# Nanobody swaps against Paralemmin-2-like

The target is Paralemmin-2-like, from Euteleosteomorpha.

Target sequence: MIGTPLQRKAPASPEMAEAELHKERLQALAEKRKRQSEIEDKRRQLDDLVLQLQHLKSKAMRERWLLQGTPPGANDEDDGRRRQLEKDEEQGKRLEDTIHRYTHRERRQWG

Starting nanobody, numbered sequentially along the chain: QVQLAETGGGLVQPGGARTLSCAASESISRMYDMGWYRQAPGKPRELVAEIESDGSISYGDSLKGRFTISRDNAANTVNLQMNNLAPEDTALYYCNAEEFRRYEVYIYWGQGTQVTVSS

Folding the sequences together gives this model.
Amino acid sequence: MIGTPLQRKAPASPEMAEAELHKERLQALAEKRKRQSEIEDKRRQLDDLVLQLQHLKSKAMRERWLLQGTPPGANDEDDGRRRQLEKDEEQGKRLEDTIHRYTHRERRQWG
Amino acid sequence: QVQLAETGGGLVQPGGARTLSCAASESISRMYDMGWYRQAPGKPRELVAEIESDGSISYGDSLKGRFTISRDNAANTVNLQMNNLAPEDTALYYCNAEEFRRYEVYIYWGQGTQVTVSS
């Protein structure tokens, strides 16, 4: 006696299994594209920060050379330039810290 | 390490002309900015001229269009043509060059060349 064919919730049909696998493949591709886009955005942000740091360092190093030998308190203009130089140097340190956060964690402990 | 050497200084009569040259020990095509600065006796240092890697040029305010900066990649020099020189142009002239490497900026300075405009 052949048993009654089961039309119940047996394991998914081959057509349903293929459809589910296809959906999973599309989701994986979408996630890969999203991660690639995020990596590219992060890289652009890092490149911008490095350029800002380079220009800030250049400005600060030239200004320090120009102010060499000028005594503190000689006039308000030179004192203002000296204060701006100190601010630029502090900003450079902050940019360096930010750039290190954009790199891998092991590099932050780099000696 | 890049070394810079200035030449072309010396004694010149008022109204005269002179070209300063700055030779680099390595290719200047790698430099982001190159320029000339000066310091007259008892005066602060000041920008004379600078030329960027893209060819953009800036001059110091006091030059009144008498000076021209140029790069000569074949000779590996940066040159400053000075015309209609006056006693106030008497100064020690310094060449500089800047190199950008990732997180670092290197600025190289020459030892300077004296230009004296005698009365």

All structures and binding outcomes here are computed predictions, not experimental measurements.

## 1. E104G

With E104G in CDR3, computed binding goes down sharply. In the starting design, E104 forms a salt bridge with target K57, whereas the mutant has no reliable placement on the target. Glycine removes the charge and frees the backbone, and either change could unsettle the loop.

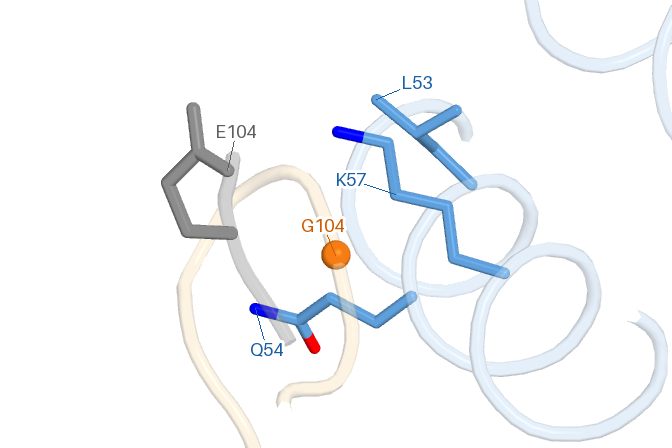
E104G overlaid on the earlier pose near target L53, Q54 and K57, with the old side chain gray, the new orange and target residues blue. Dashes in these pictures mark polar contacts in a single prediction; the discussion ignores those that don't recur across predictions.

## 2. E50W

The CDR2 swap E50W is predicted to be very harmful. The glutamate only grazes target R62, yet with tryptophan the complex cannot be modelled with confidence. A bulky ring may crowd this spot or disturb the binder's neighboring side chains.

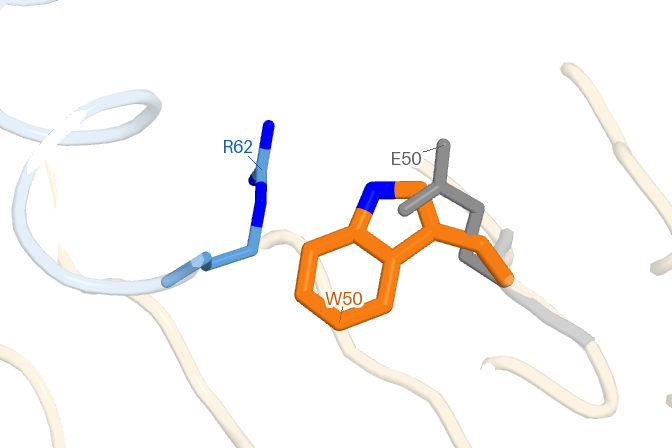
E50W overlaid on the earlier pose, with target R62.

## 3. R102L and V105I

Combining R102L and V105I in CDR3 sends computed binding far down. R102 hydrogen-bonds to target Q54 through its backbone, while V105 nestles against the target's helical Q54, K57, S58 and M61. The mutant has no dependable pose. Isoleucine may be too large for the valine's place, but the swaps are not separated.

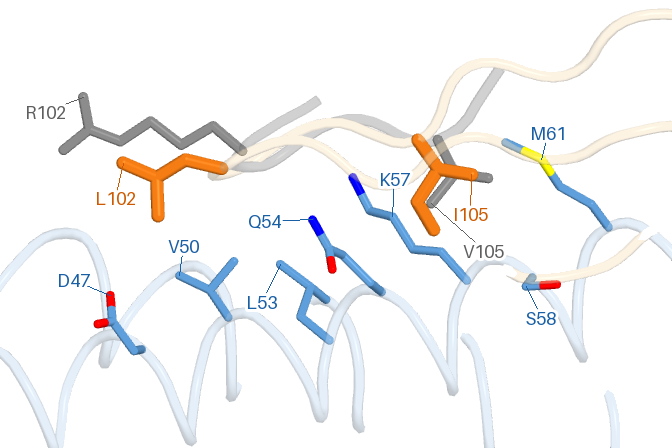
R102L and V105I, with target V50, Q54, K57, S58 and M61.

## 4. E104P

E104P is predicted to be strongly harmful. The mutant lacks the charge that pairs with target K57, and its placement is uncertain. Proline restricts the backbone where glycine loosens it, so both results may reflect a sensitive loop shape. The starting sequence remains the working design.

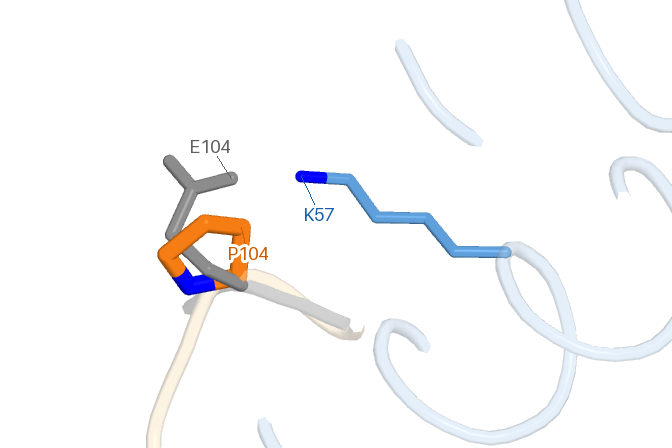
E104P overlaid on the earlier pose, with target K57.

## 5. D33I

Computed binding goes up with D33I in CDR1. The aspartate has no consistent target contact, while isoleucine brushes target S58 and R62, and the binder's adjacent Y32 gains a hydrogen bond to target H55. A nonpolar side chain may be easier to shield from water here than a charged one. This mutant becomes the working design.

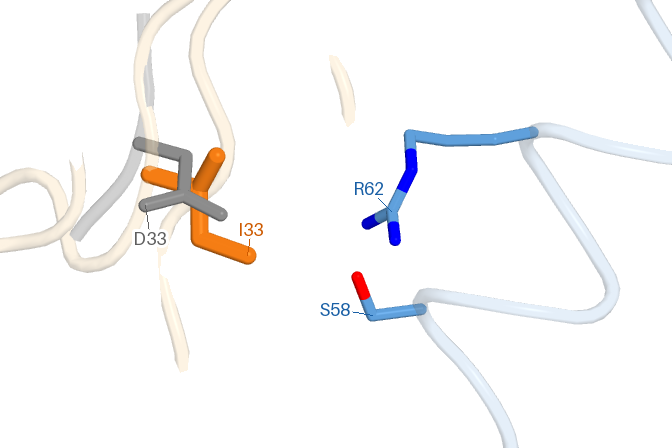
D33I, with target S58 and R62.

## 6. Y32S and V105I

When Y32S in CDR1 accompanies V105I in CDR3, computed binding goes down steeply. In the working design, Y32 rests against target H55 and hydrogen-bonds to it, and V105 fits against the helix. No trustworthy pose emerges for the mutant. Its sharing V105I with mutant 3 casts suspicion on isoleucine without isolating it.

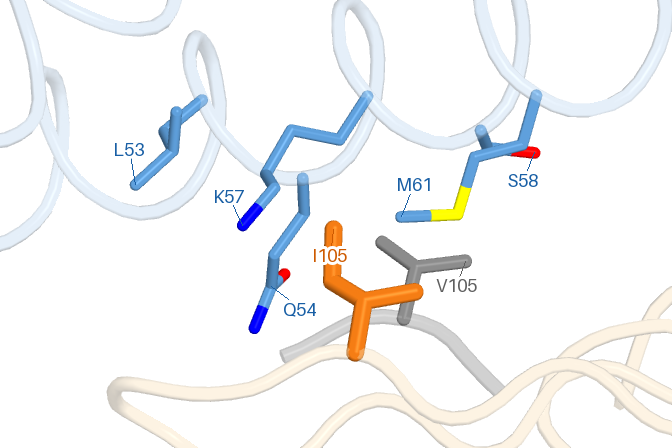
V105I, with target L53, Q54, K57, S58 and M61.

## 7. Y32N

Y32N is predicted to be helpful. The smaller asparagine gives up the tyrosine's packing and hydrogen bond with target H55 and makes no lasting contact of its own, so the contacts do not explain the gain. The H55 interaction appears dispensable, which adds to the suspicion on V105I in mutant 6. Y32N joins D33I in the working design.

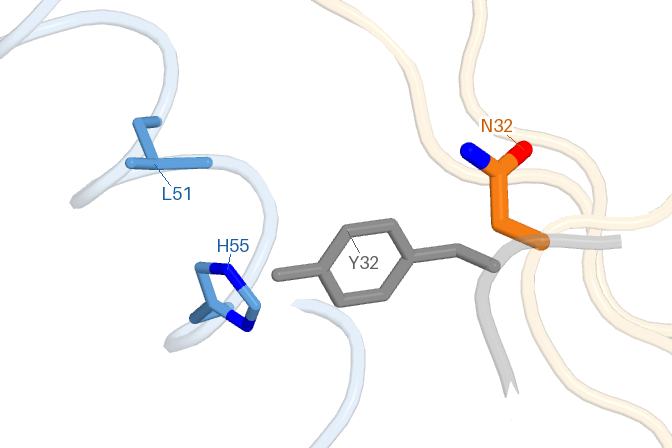
Y32N, with target L51 and H55.

## 8. F100R and Y103I

With F100R and Y103I together in CDR3, computed binding goes up. F100 lies against target Q54 and S58, while arginine keeps only Q54. At binder position 103, isoleucine trades the tyrosine's contact with target V50 for L53 and E96, retaining I99 and the backbone hydrogen bond to K57. Binder I107 also gains packing against target R62.

A branched aliphatic side chain may suit the target's L53 and I99, and arginine the polar surface at Q54, but neither swap can be credited alone. Both enter the working design.

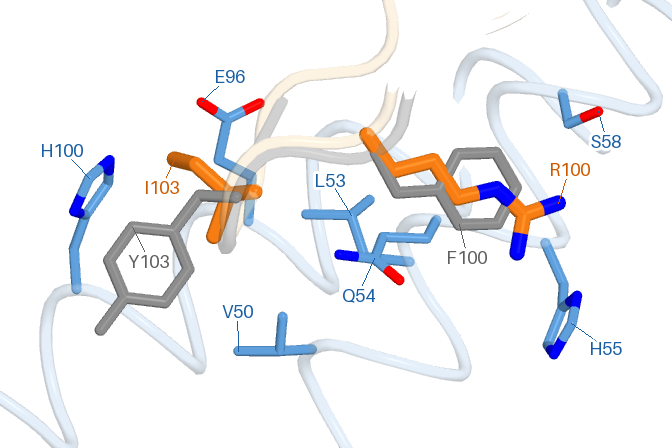
F100R and Y103I, with target V50, L53, Q54, S58 and E96.

## 9. R100K and V105S

The CDR3 pair R100K and V105S is predicted to be very harmful. R100 leans on target Q54 and V105 covers the helix from Q54 to M61, but the mutant cannot be placed reliably. Lysine preserves the charge, whereas serine sacrifices nonpolar surface, making V105S the likelier, though unproven, cause.

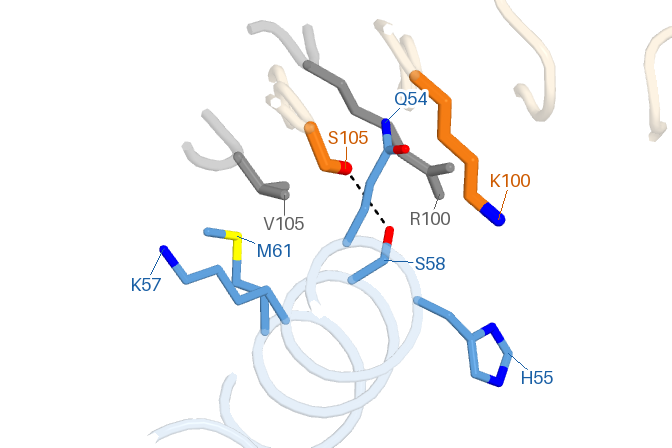
R100K and V105S, with target Q54, K57, S58 and M61.

## 10. E98F and V105E

Computed binding goes far down with E98F and V105E in CDR3. E98 hydrogen-bonds to target S58 and forms a salt bridge with R62, neither of which a phenylalanine side chain can do. V105E puts a charge where valine meets target M61. Either could explain why the mutant finds no convincing pose.

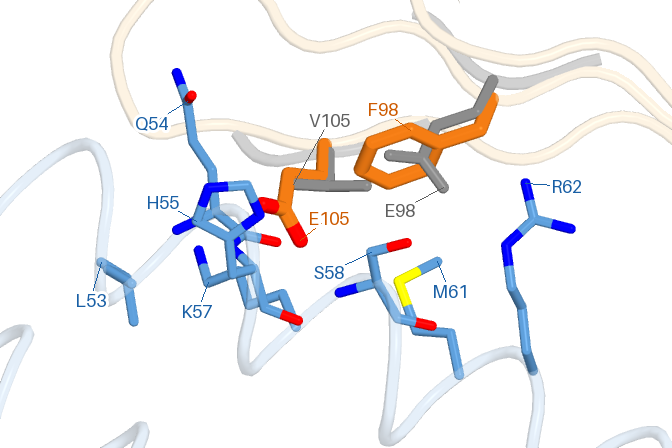
E98F and V105E overlaid on the earlier pose, with target K57, S58, M61 and R62.

## 11. E104Y

E104Y is predicted to be harmless, with no clear gain, and is not kept. In the working design, E104 no longer bridges to target K57 and instead sits near the like-charged target E96. Tyrosine removes that pairing and just skims K57. Charge seems unnecessary here at this stage, consistent with a backbone explanation for the glycine and proline results.

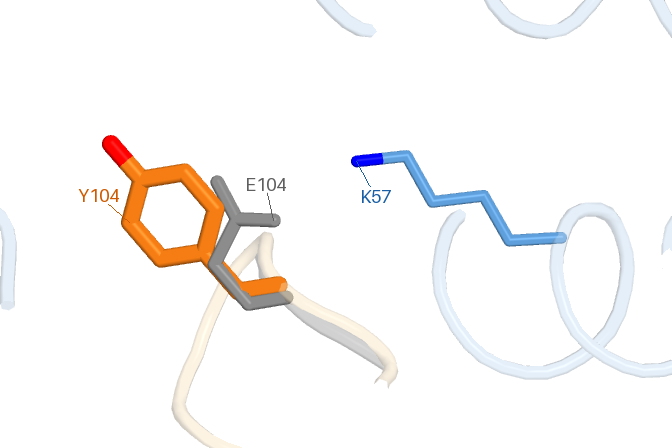
E104Y, with target K57.

## 12. E98V and R102G

Together, E98V and R102G in CDR3 drive computed binding down sharply. Valine loses the glutamate's hydrogen bond to target S58 and salt bridge with R62, keeping only a faint touch on S58. Binder R100 picks up a hydrogen bond to S58, and G102 retains the backbone bond to target Q54. The lost glutamate contacts are the plausible cause, although glycine may also loosen the loop.

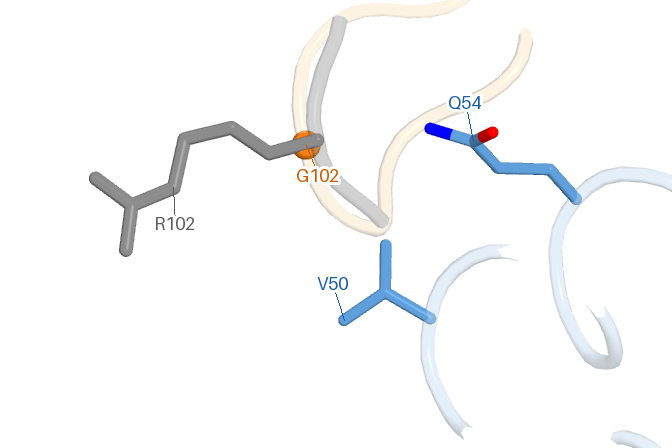
R102G, with target V50 and Q54.

## 13. R102Y

Computed binding holds about steady with R102Y. Tyrosine preserves the backbone hydrogen bond to target Q54 and adds packing against V50. Because that bond comes from the main chain, arginine itself appears replaceable. The working design keeps R102.

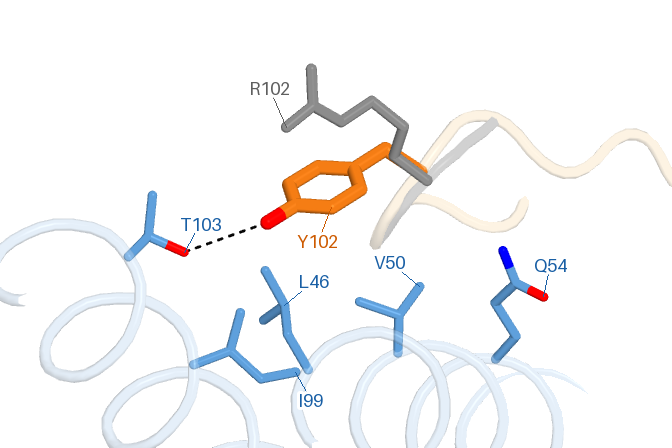
R102Y, with target V50, Q54 and I99.

## 14. N96R

The CDR3 swap N96R is predicted to be neutral and is not adopted. Asparagine makes only marginal contact with target R62, and arginine puts a like charge beside it. Binder E50 gains a salt bridge and Y37 gains packing with R62, while I107 loses its packing there. Against target S58, binder E98 gains packing and V105 loses it. These shifts may cancel out.

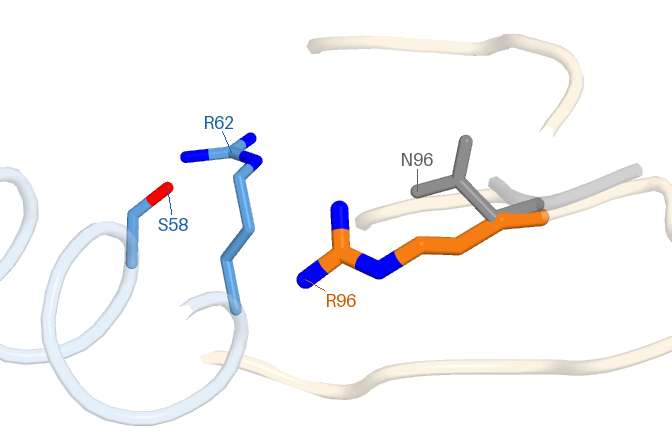
N96R, with target S58 and R62.

## 15. I107V

Shortening a CDR3 side chain through I107V leaves computed binding essentially unchanged. Valine still meets target M61 but no longer reaches R62. Binder N96 now hydrogen-bonds to R62, and E98 presses against both S58 and R62, perhaps compensating. I107 stays in the working design.

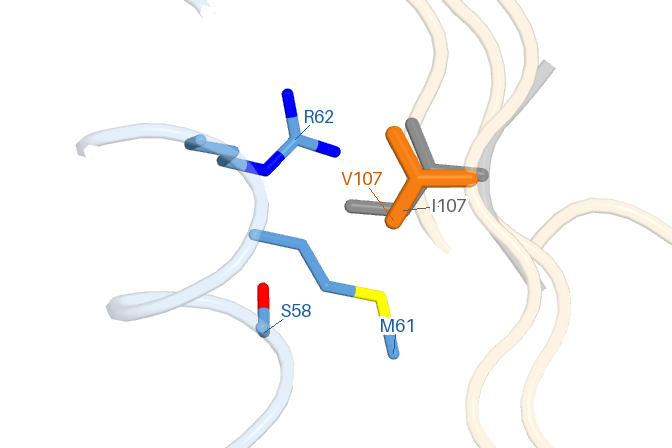
I107V, with target S58, M61 and R62.

## 16. V105A

V105A alone is predicted to be strongly harmful. Valine sits snugly against target Q54, K57, S58 and M61, whereas alanine loses S58 and only grazes the rest. A new hydrogen bond from binder N96 to target R62 and packing of binder E98 against S58 do not make up the loss. Along with the paired isoleucine, serine and glutamate mutants, this suggests a need for valine's size and nonpolar character.

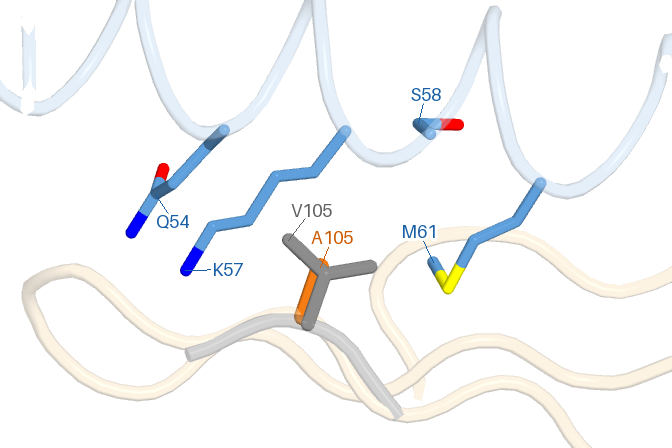
V105A, with target Q54, K57, S58 and M61.

## 17. E50D and N96S

E50D in CDR2 and N96S in CDR3 are jointly predicted to be harmless, without benefit. Both original residues lightly touch target R62; serine still does, while aspartate has no persistent contact. Smaller polar side chains seem tolerated at these peripheral positions, unlike the bulky tryptophan at binder position 50. Neither swap is kept.

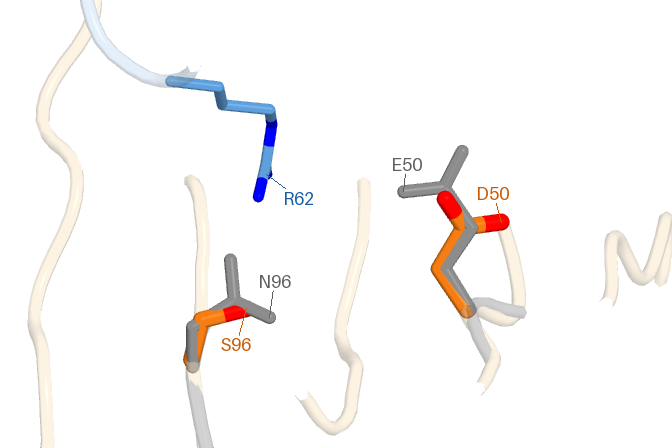
E50D and N96S, with target R62.

## The resulting design

Mutant 8, carrying Y32N, D33I, F100R and Y103I, is the best overall. Its computed binding is far above that of the start, and its predicted interface is moderately confident.

Final sequence: QVQLAETGGGLVQPGGARTLSCAASESISRMNIMGWYRQAPGKPRELVAEIESDGSISYGDSLKGRFTISRDNAANTVNLQMNNLAPEDTALYYCNAEERRRIEVYIYWGQGTQVTVSS

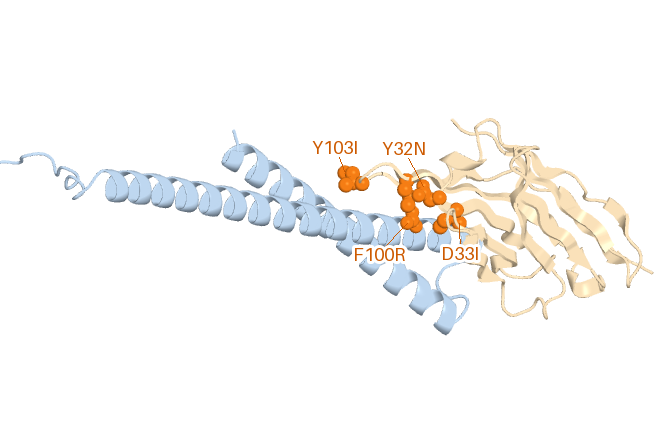
The final complex, with the target pale blue, the binder pale orange and side chains that differ from the start as orange spheres.

## What the predictions favor

The predictions favor a binder whose CDR3 follows the target helix from L53 to R62. Valine at binder position 105 has the clearest support, with an aliphatic residue at 107 beside it covering target M61. Glutamate at 98 suits target S58 and R62, although it is never swapped alone. The backbones of binder positions 102 and 103 hydrogen-bond to target Q54 and K57, and I103, favored together with R100, meets the nonpolar target L53 and I99. In CDR1, isoleucine is preferred to aspartate at 33, and asparagine to tyrosine at 32.

The framework supplies another patch, which no swap probes. Binder Y37, R45, Y94 and W109 gather around target W65, with Y37 and R45 also covering L66. Y37 hydrogen-bonds to target R62, and R45 to Q68 and the W65 backbone.

Binder positions 96, 102 and 104 accept some variation. The predictions argue against glycine or proline at 104, tryptophan at 50 and shrinking V105, and, less conclusively, against other replacements of V105 or a nonpolar residue at 98.